# Fitting a minibinder to a DUF3786 domain-containing protein

A tyrosine on one of the target's helices offers a binder two things at once: an aromatic ring to lean on and a hydroxyl for hydrogen bonding. It belongs to a DUF3786 domain-containing protein, where it shares a mostly helical site with a hydrophobic patch, several acidic residues and a pair of lysines.

Target sequence: MTYEIALNKAWDKIAALASSKKYTVKYFTDIYEVRISDRMMLSISSDTPASEDIAILVLHYLTGFLKYGYNPKEEWISFKDIKGGQSYYPAYQENTIKPILEKFKEKTDDLISYLTESLEGRIVKGGDVTVELPTFSDVYIRMVLWHGDDEFAPEVTILFDRELTEIIPSEDIAVLLFNLAKRISDEL

The binder is an 89-residue minibinder that meets this site mainly through its second helix.

Starting sequence: SEEEKSFKKLLKFFKGNTDVVRRLLEKLENDDDGDDDEIDNQLYFIKVFFPGVTKKQLIKLAALFLKTVDEKGDVSDDDIDKIAEKVAQ

Computed backbone of the complex, before any changes:
């Protein structure tokens, strides 16, 4: 299977909404120029195209942003709290949370350094360690880390503002957070 | 095998999603007249999370999963193991 159909549909949708010839969208530490007329999405820093799977996700975000805006309410929720997202939760736990937890247990200092030094994360209050880091432009997530003890196993929870669910659906949130887990697994 | 592990994970995702799996299988085997953005988004999700699964394997996994649901009303962990092994052959 290829991404071609999904990508073309995502471009068609944004083309119907766009009021500008181009937009700038931050995606983690990448900054993409999204050019509507020729359907190009290039990293400003590396001058390379976004991969097709990332391009689809960025276009879905931009479409939701242009339709609804992003107005964070400081209501931090986890994936299991998403209405209608429960069918994705087992895959989310297995493919996103479990790999991050394994890196937290095995390479604790390396994980925290990667989040803060490479992914522009900042330590904030919560858990034993909580790192807040950017995803799309002004959309932040919080990774809450608990070391555990004799009674409780180590734990990883990822929080995001409830308003994110208003601009992209639960499957896209799952893909976004999976891509974070993949960046962590590939680096560490 | 790593292939069987991927199939088992995908079959676990299918649990609780029978109606979605039926629409997915119909979309994969046939073109219909309507667009289904939900199924297109599901195919995107599956491609991202299960990149090693081919279209033919996805069709077979969905078909065997639905057959099991139709015959037994549910899909057990043993059924998942059996389906994954059969598709990996």
């Amino acid at each position: 299977m290829t991404y071609e159909i999904a990508l073309n549909k995502a471009w068609d949708k944004i083309a119907a909404l766009a009021s500008s010839k181009k937009y700038t969208v931050k995606y983690f530490t990448d900054i993409y120029e999204v050019r509507i007329s020729d359907r190009m999405m290039l990293s400003i820093s590396s001058d390379t195209p976004a991969s097709e799977d990332i391009a689809i996700l960025v276009l879905h975000y931009l479409t939701g942003f242009l339709k609804y805006g992003y107005n964070p309410k400081e209501e931090w929720i986890s994936f299991k709290d998403i209405k209608g997202g429960q069918s994705y939760y087992p895959a989310y736990q297995e493919n996103t949370i479990k790999p991050i937890l394994e890196k937290f247990k095995e390479k604790t200092d390396d994980l925290i350094s990667y989040l803060t030094e490479s992914l522009e994360g900042r330590i904030v209050k919560g858990g034993d360690v909580t790192v807040e880091l950017p995803t799309f432009s002004d959309v932040y997530i919080r990774m809450v880390l608990w070391h555990g003890d004799d009674e409780f196993a180590p734990e990883v929870t990822i929080l995001f503002d409830r308003e994110l669910t208003e601009i992209i659906p639960s499957e896209d949130i799952a893909v976004l957070l999976f891509n974070l887990a993949k960046r962590i697994s590939d680096e560490l | 095998s790593e292939e069987e592990k991927s199939f088992k994970k995908l079959l676990k995702f299918f649990k609780g999603n029978t109606d979605v799996v039926r629409r997915l299988l119909e979309k994969l085997e046939n073109d219909d007249d309507g667009d289904d953005d939900e199924i297109d988004n599901q195919l995107y999700f599956i491609k991202v999370f299960f990149p090693g699964v081919t279209k033919k394997q996805l069709i077979k996994l969905a078909a065997l999963f639905l057959k099991t649901v139709d015959e037994k009303g549910d899909v057990s962990d043993d059924d998942i193991d059996k389906i994954a092994e059969k598709v990996a052959q």

Each step mutates the parent sequence, meaning the best design so far, and is compared with it. All the structures and binding changes here are computed predictions, not laboratory observations.

Step 1. Here Lys9 to Asn and Tyr44 to Leu are examined together in the binder. Predicted binding is essentially unaffected. In the first helix, Asn9 gives up the lysine's salt bridge to target Glu94. In the second, Leu44 still rests against target Tyr3 and Ile56, but loses the tyrosine's contact with Val175 and its hydrogen bond to the Asp53 backbone. The remaining hydrophobic contact may be enough, though it brings no gain, and neither mutation is kept.

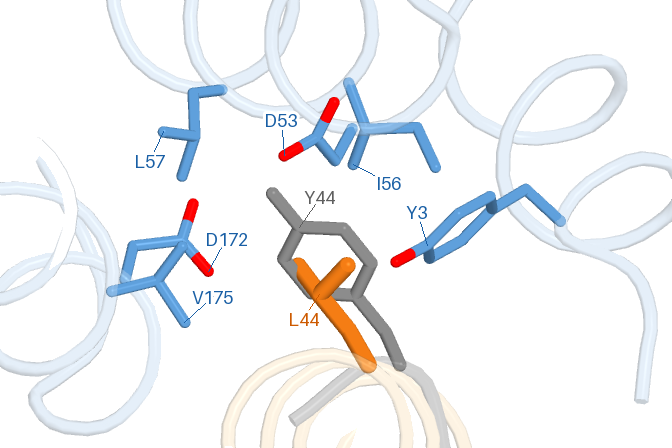
Tyr44 to Leu near target Tyr3, Asp53, Ile56 and Val175, with the old side chain gray, the new one orange and target residues blue. The close-ups each come from a single predicted structure, whose polar contacts are dashed; the text goes by what most predictions agree on, which may be fewer bonds.

Step 2. The mutation to consider is Tyr44 to Thr: modelled binding worsens sharply. The binder cannot be placed reliably on the target, so there are no new contacts to inspect. Since leucine is tolerated in step 1, a reasonable inference is that threonine is too short and polar to cover target Tyr3 and Ile56. Tyr44 stays.

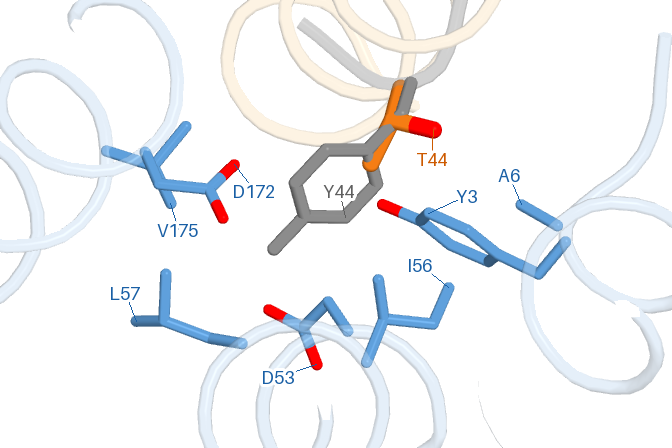
Tyr44 to Thr, with target Tyr3, Asp53, Ile56 and Val175.

Step 3. If the binder takes on Asp40 to Trp and Phe45 to Ile, both in its second helix, the complex is expected to form about as readily. Trp40 trades a salt bridge with target Lys9 for packing against that lysine and Ile5. Ile45 keeps the phenylalanine's contacts with target Tyr88 and Glu171 but misses Ala91. A gain at one position could be masking a loss at the other. The parent sequence is unchanged.

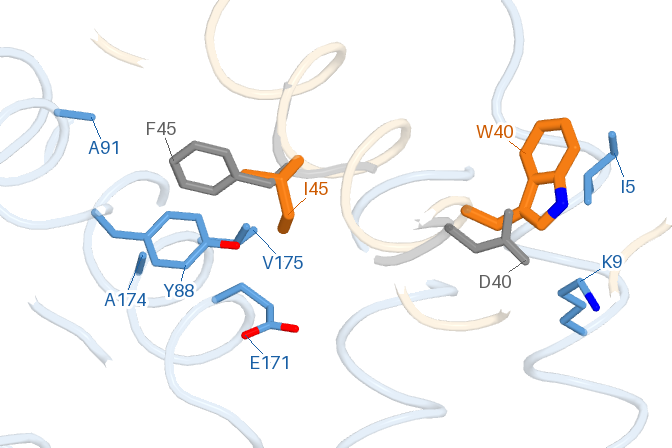
Phe45 to Ile and Asp40 to Trp, with target Ile5, Lys9, Tyr88, Ala91 and Glu171.

Step 4. With Asn17 to Ser, the binder is predicted to hold the target much as before. Asn17, in the first helix, lies against target Ser87, while the shorter serine finds no lasting partner. That contact seems dispensable in this parent sequence, but removing it offers no advantage, so Asn17 remains.

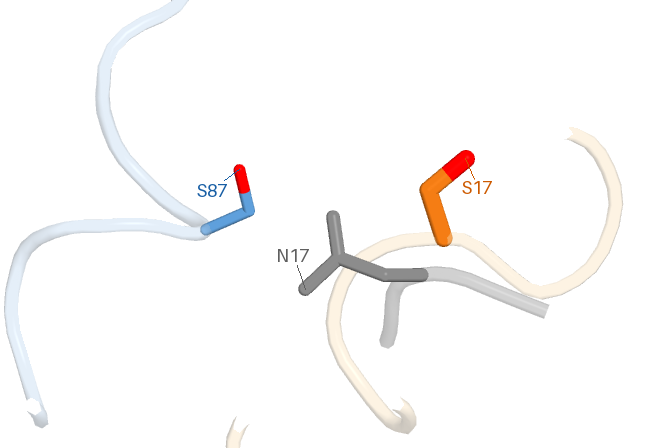
Asn17 to Ser beside target Ser87.

Step 5. Here Asn41 to Asp is examined, and computed binding is diminished. From the second helix, Asn41 touches target Glu171 and forms a hydrogen bond with it. The variant yields no trustworthy model of the complex, but charge repulsion is a plausible cause: aspartate replaces a hydrogen bond donor with a negative charge beside the glutamate. The mutation is dropped.

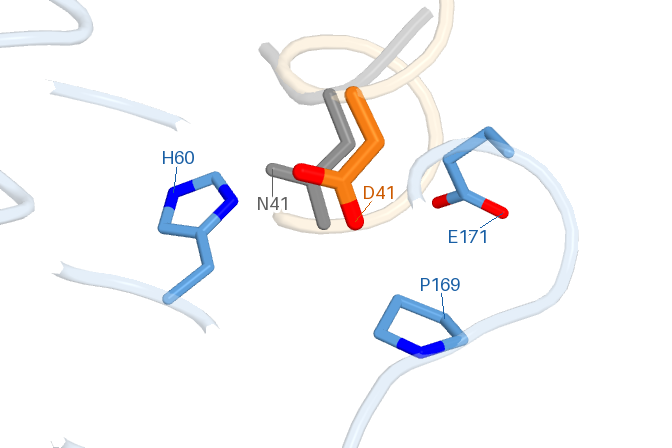
Asn41 to Asp, with target His60, Pro169 and Glu171.

Step 6. This time the mutation is Gly16 to Leu: predicted binding improves greatly. Glycine has no side chain and makes no stable contact from this spot in the first helix, whereas leucine reaches target Ser87 and Pro90. Covering the nonpolar proline ring may help, as may leucine's stronger preference for a helix. The gain comes even though binder Asn41 loses its hydrogen bond to target Glu171. Leu16 joins the parent sequence.

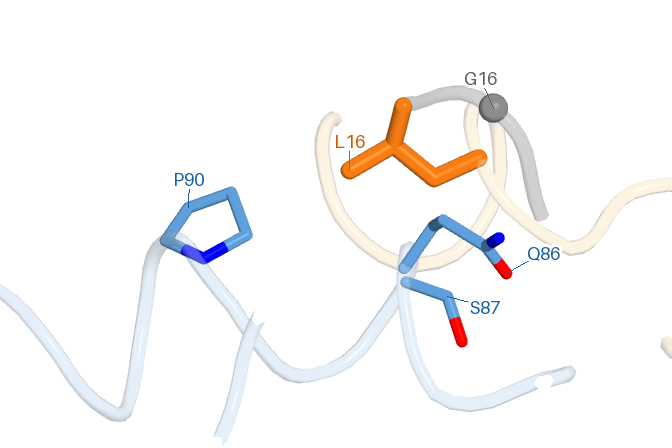
Gly16 to Leu, with target Gln86, Ser87 and Pro90.

Step 7. If the binder undergoes Asn17 to Ser now that Leu16 is next door, its complex is predicted to form less readily. Position 17 again loses touch with target Ser87, and new contacts elsewhere, including binder Leu43 against target Met1, do not compensate. The contacts do not explain why the same loss is harmless in step 4, but the surrounding sequence evidently matters. Asn17 is retained.

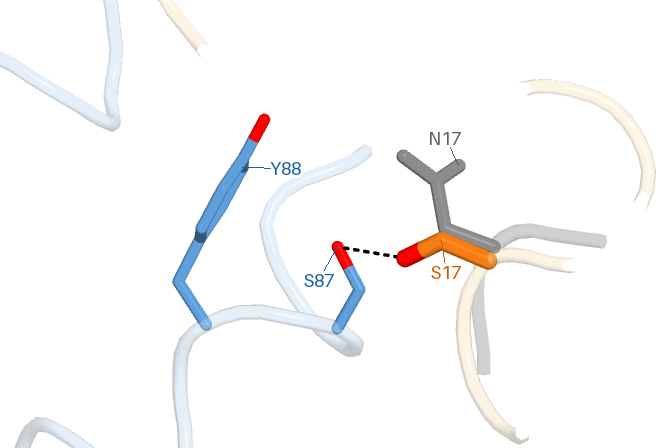
Asn17 to Ser, with target Ser87 and Tyr88.

Step 8. With Lys47 to Met, the binder is expected to bind far more avidly. Lys47, in the second helix, lies along the target's first three residues and hydrogen bonds to the Met1 backbone. Methionine nestles against target Met1 and Tyr3, and its own backbone hydrogen bonds to Tyr3. An uncharged, flexible chain probably suits these greasy neighbors because it avoids the cost of partly burying a charge. Met47 is carried forward.

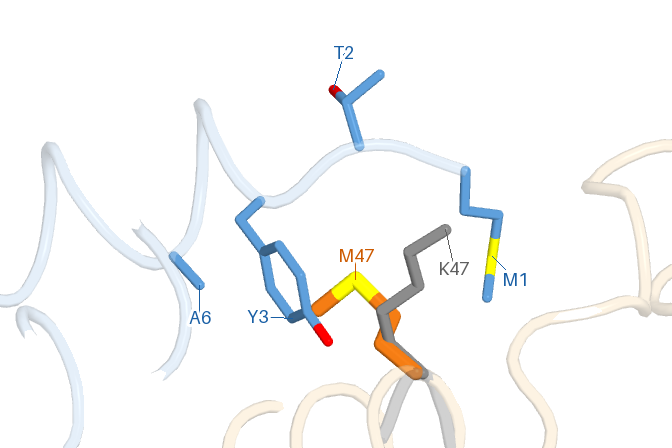
Lys47 to Met, with target Met1, Thr2, Tyr3 and Ala6.

Step 9. Here Phe45 to Ile is examined alone. Modelled binding is greatly diminished. The phenylalanine ring spans target Tyr88, Ala91, Glu171 and Ala174, bridging two helices, while isoleucine reaches only Glu171. In step 3, Ile45 still touches Tyr88 and comes with Trp40 in a different parent sequence, any of which might soften the loss there. Phe45 stays.

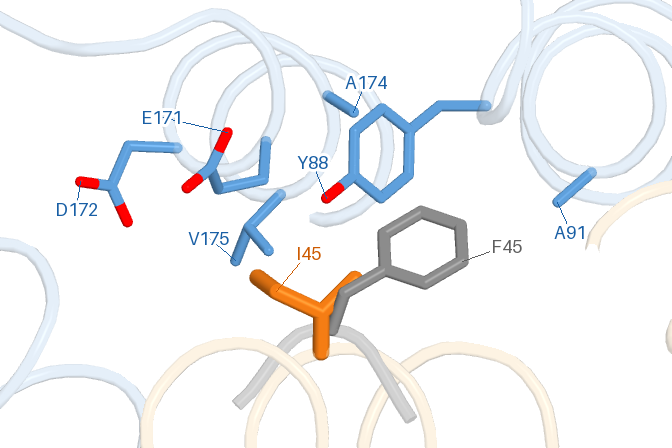
Phe45 to Ile, with target Tyr88, Ala91, Glu171 and Ala174.

Step 10. The mutations to consider are Asp40 to Gln and Phe49 to Trp: computed binding worsens. Gln40 touches target Ile5 and Lys9 but cannot form the aspartate's salt bridge. Further along the second helix, Phe49 sits against target Asn95, Ala174, Val175 and Phe178. Tryptophan loses Val175 while adding Tyr88, Ala91, Tyr92 and a hydrogen bond to the Ala174 backbone. Broader contact is thus no guarantee of a better design, though either mutation could be responsible. Both are discarded.

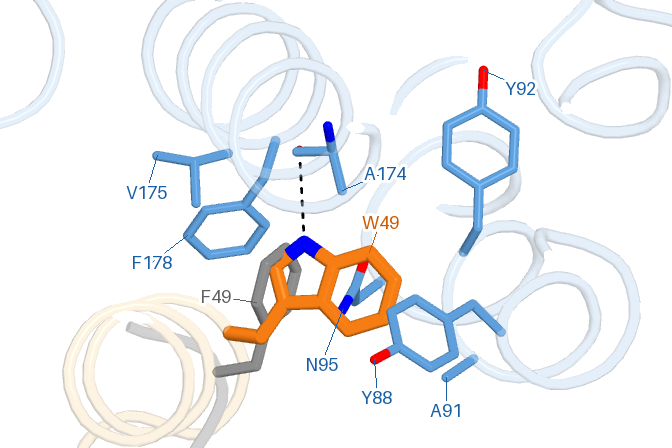
Phe49 to Trp, with target Tyr88, Tyr92, Asn95, Ala174, Val175 and Phe178.

Step 11. If the binder takes on Val20 to Lys and Gln42 to Phe, the complex is predicted to form more readily. Val20 has no consistent partner, but the longer lysine stretches from the first helix to make a salt bridge with target Glu171 and a hydrogen bond with Tyr88. In the second helix, Phe42 swaps the glutamine's hydrogen bond to that tyrosine for packing against it. The pair appears to serve both the polar and aromatic sides of Tyr88, although neither mutation can be credited separately. Both enter the parent sequence.

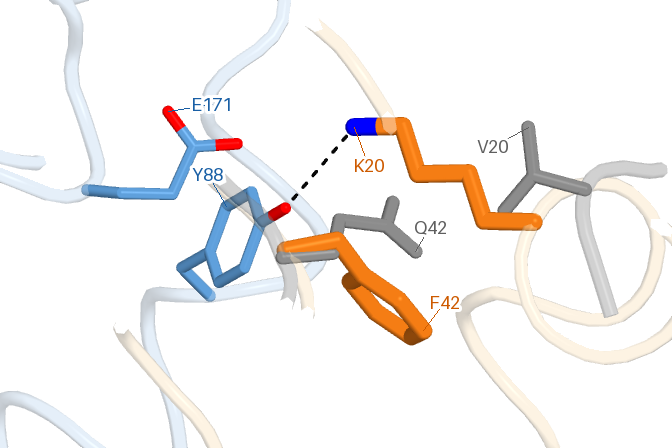
Gln42 to Phe and Val20 to Lys, with target Tyr88 and Glu171.

Step 12. With Leu16 to Asn, the binder is expected to bind about as well as before. Asparagine keeps the contact with target Ser87 and lets go of Pro90. Set beside step 6, this suggests that covering the proline is not essential, at least once Met47, Lys20 and Phe42 are present. Leu16 remains.

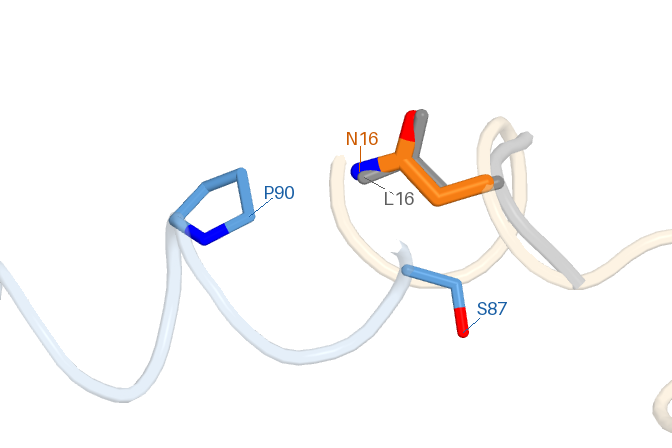
Leu16 to Asn, with target Ser87 and Pro90.

Step 13. Here Phe49 to Tyr is examined, and predicted binding is little affected. Tyrosine preserves the phenylalanine's contacts, adds target Ala91 and Tyr92, and hydrogen bonds to Thr96 and the Ala174 backbone. Those bonds may only repay the cost of taking a hydroxyl out of water. The parent sequence keeps Phe49.

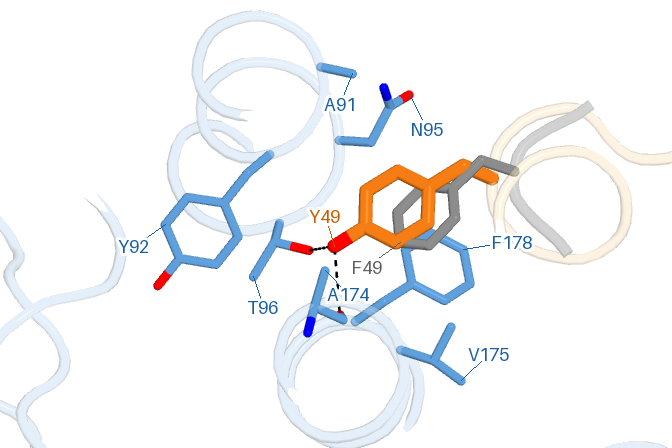
Phe49 to Tyr, with target Tyr92, Asn95, Thr96, Ala174 and Phe178.

Step 14. This step pairs Asn41 to Tyr with Phe49 to Trp: modelled binding holds. Tyr41 adds target His60 to the asparagine's contacts with Pro169 and Glu171. Trp49 keeps target Asn95 and Phe178 but exchanges Ala174 and Val175 for Ala91 and Glu94. The interface seems able to accommodate both larger rings without a net benefit, and neither is adopted.

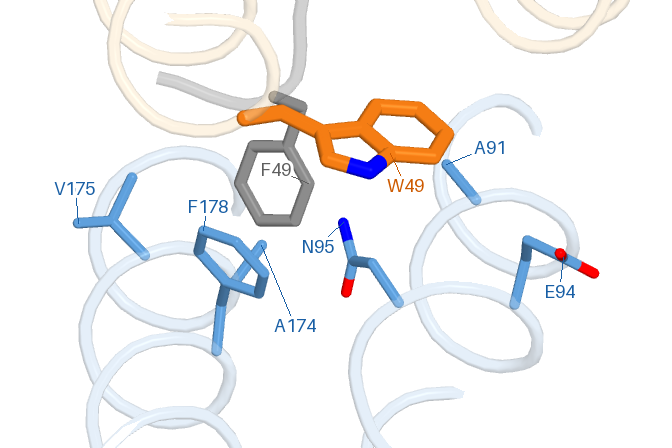
Phe49 to Trp, with target Ala91, Glu94, Asn95 and Phe178.

Step 15. If the binder undergoes Leu16 to Gly and Phe49 to Tyr, its complex is expected to form about as readily. Gly16 only grazes target Ser87 and leaves Pro90 behind, while Tyr49 repeats its contacts from step 13. Undoing the large gain of step 6 costs surprisingly little. Perhaps the mutations kept since then make Leu16 less necessary, or Tyr49 compensates; the contacts do not settle it. The parent sequence stands.

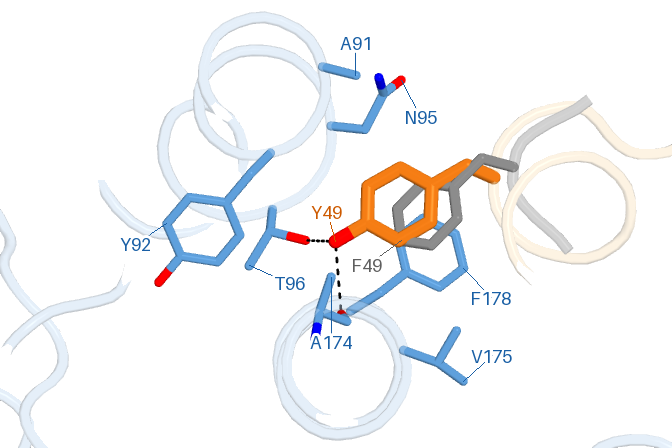
Phe49 to Tyr, with target Ala91, Tyr92, Thr96, Ala174 and Phe178.

The best design overall is the one from step 11, combining Gly16 to Leu, Val20 to Lys, Gln42 to Phe and Lys47 to Met. It is predicted to bind far better than the start, and its interface is modelled with confidence.

Final sequence: SEEEKSFKKLLKFFKLNTDKVRRLLEKLENDDDGDDDEIDNFLYFIMVFFPGVTKKQLIKLAALFLKTVDEKGDVSDDDIDKIAEKVAQ

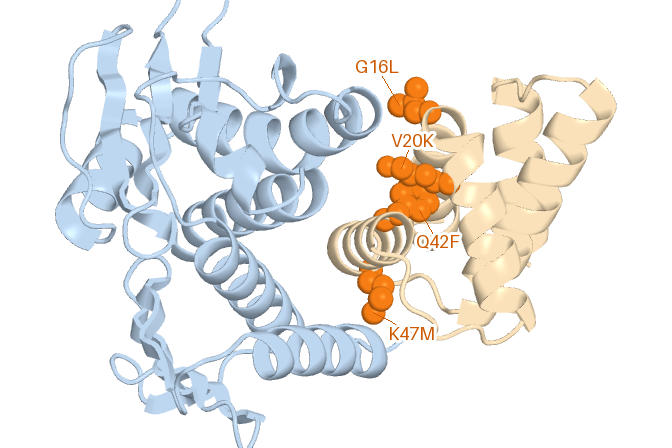
The whole final complex, with the target pale blue, the binder pale orange and side chains that differ from the start as orange spheres.

The predictions favor a binder with a broad hydrophobic face on its second helix. That means an aromatic ring at position 45 between target Tyr88 and Ala174, a large side chain at 44 over target Tyr3 and Ile56, and methionine at 47 against the target's N-terminus. Binder Val48 and an aromatic residue at 49 cover target Val175 and Phe178, with no evident reward for a ring larger than phenylalanine.

Around that face, they favor binder Lys20 and Phe42 together, engaging target Tyr88 and Glu171, and Asn17 beside target Ser87. Leucine is a good choice at position 16, though it looks replaceable in the final design. The binder's aspartates at 35, 37 and 40 complement target Lys9 and Lys13. The choices to avoid, on these predictions, are a short polar residue at 44, a negative charge at 41, lysine at 47, shortening Asn17 next to Leu16, the pairing of Gln40 with Trp49, and removing the ring at 45 on its own.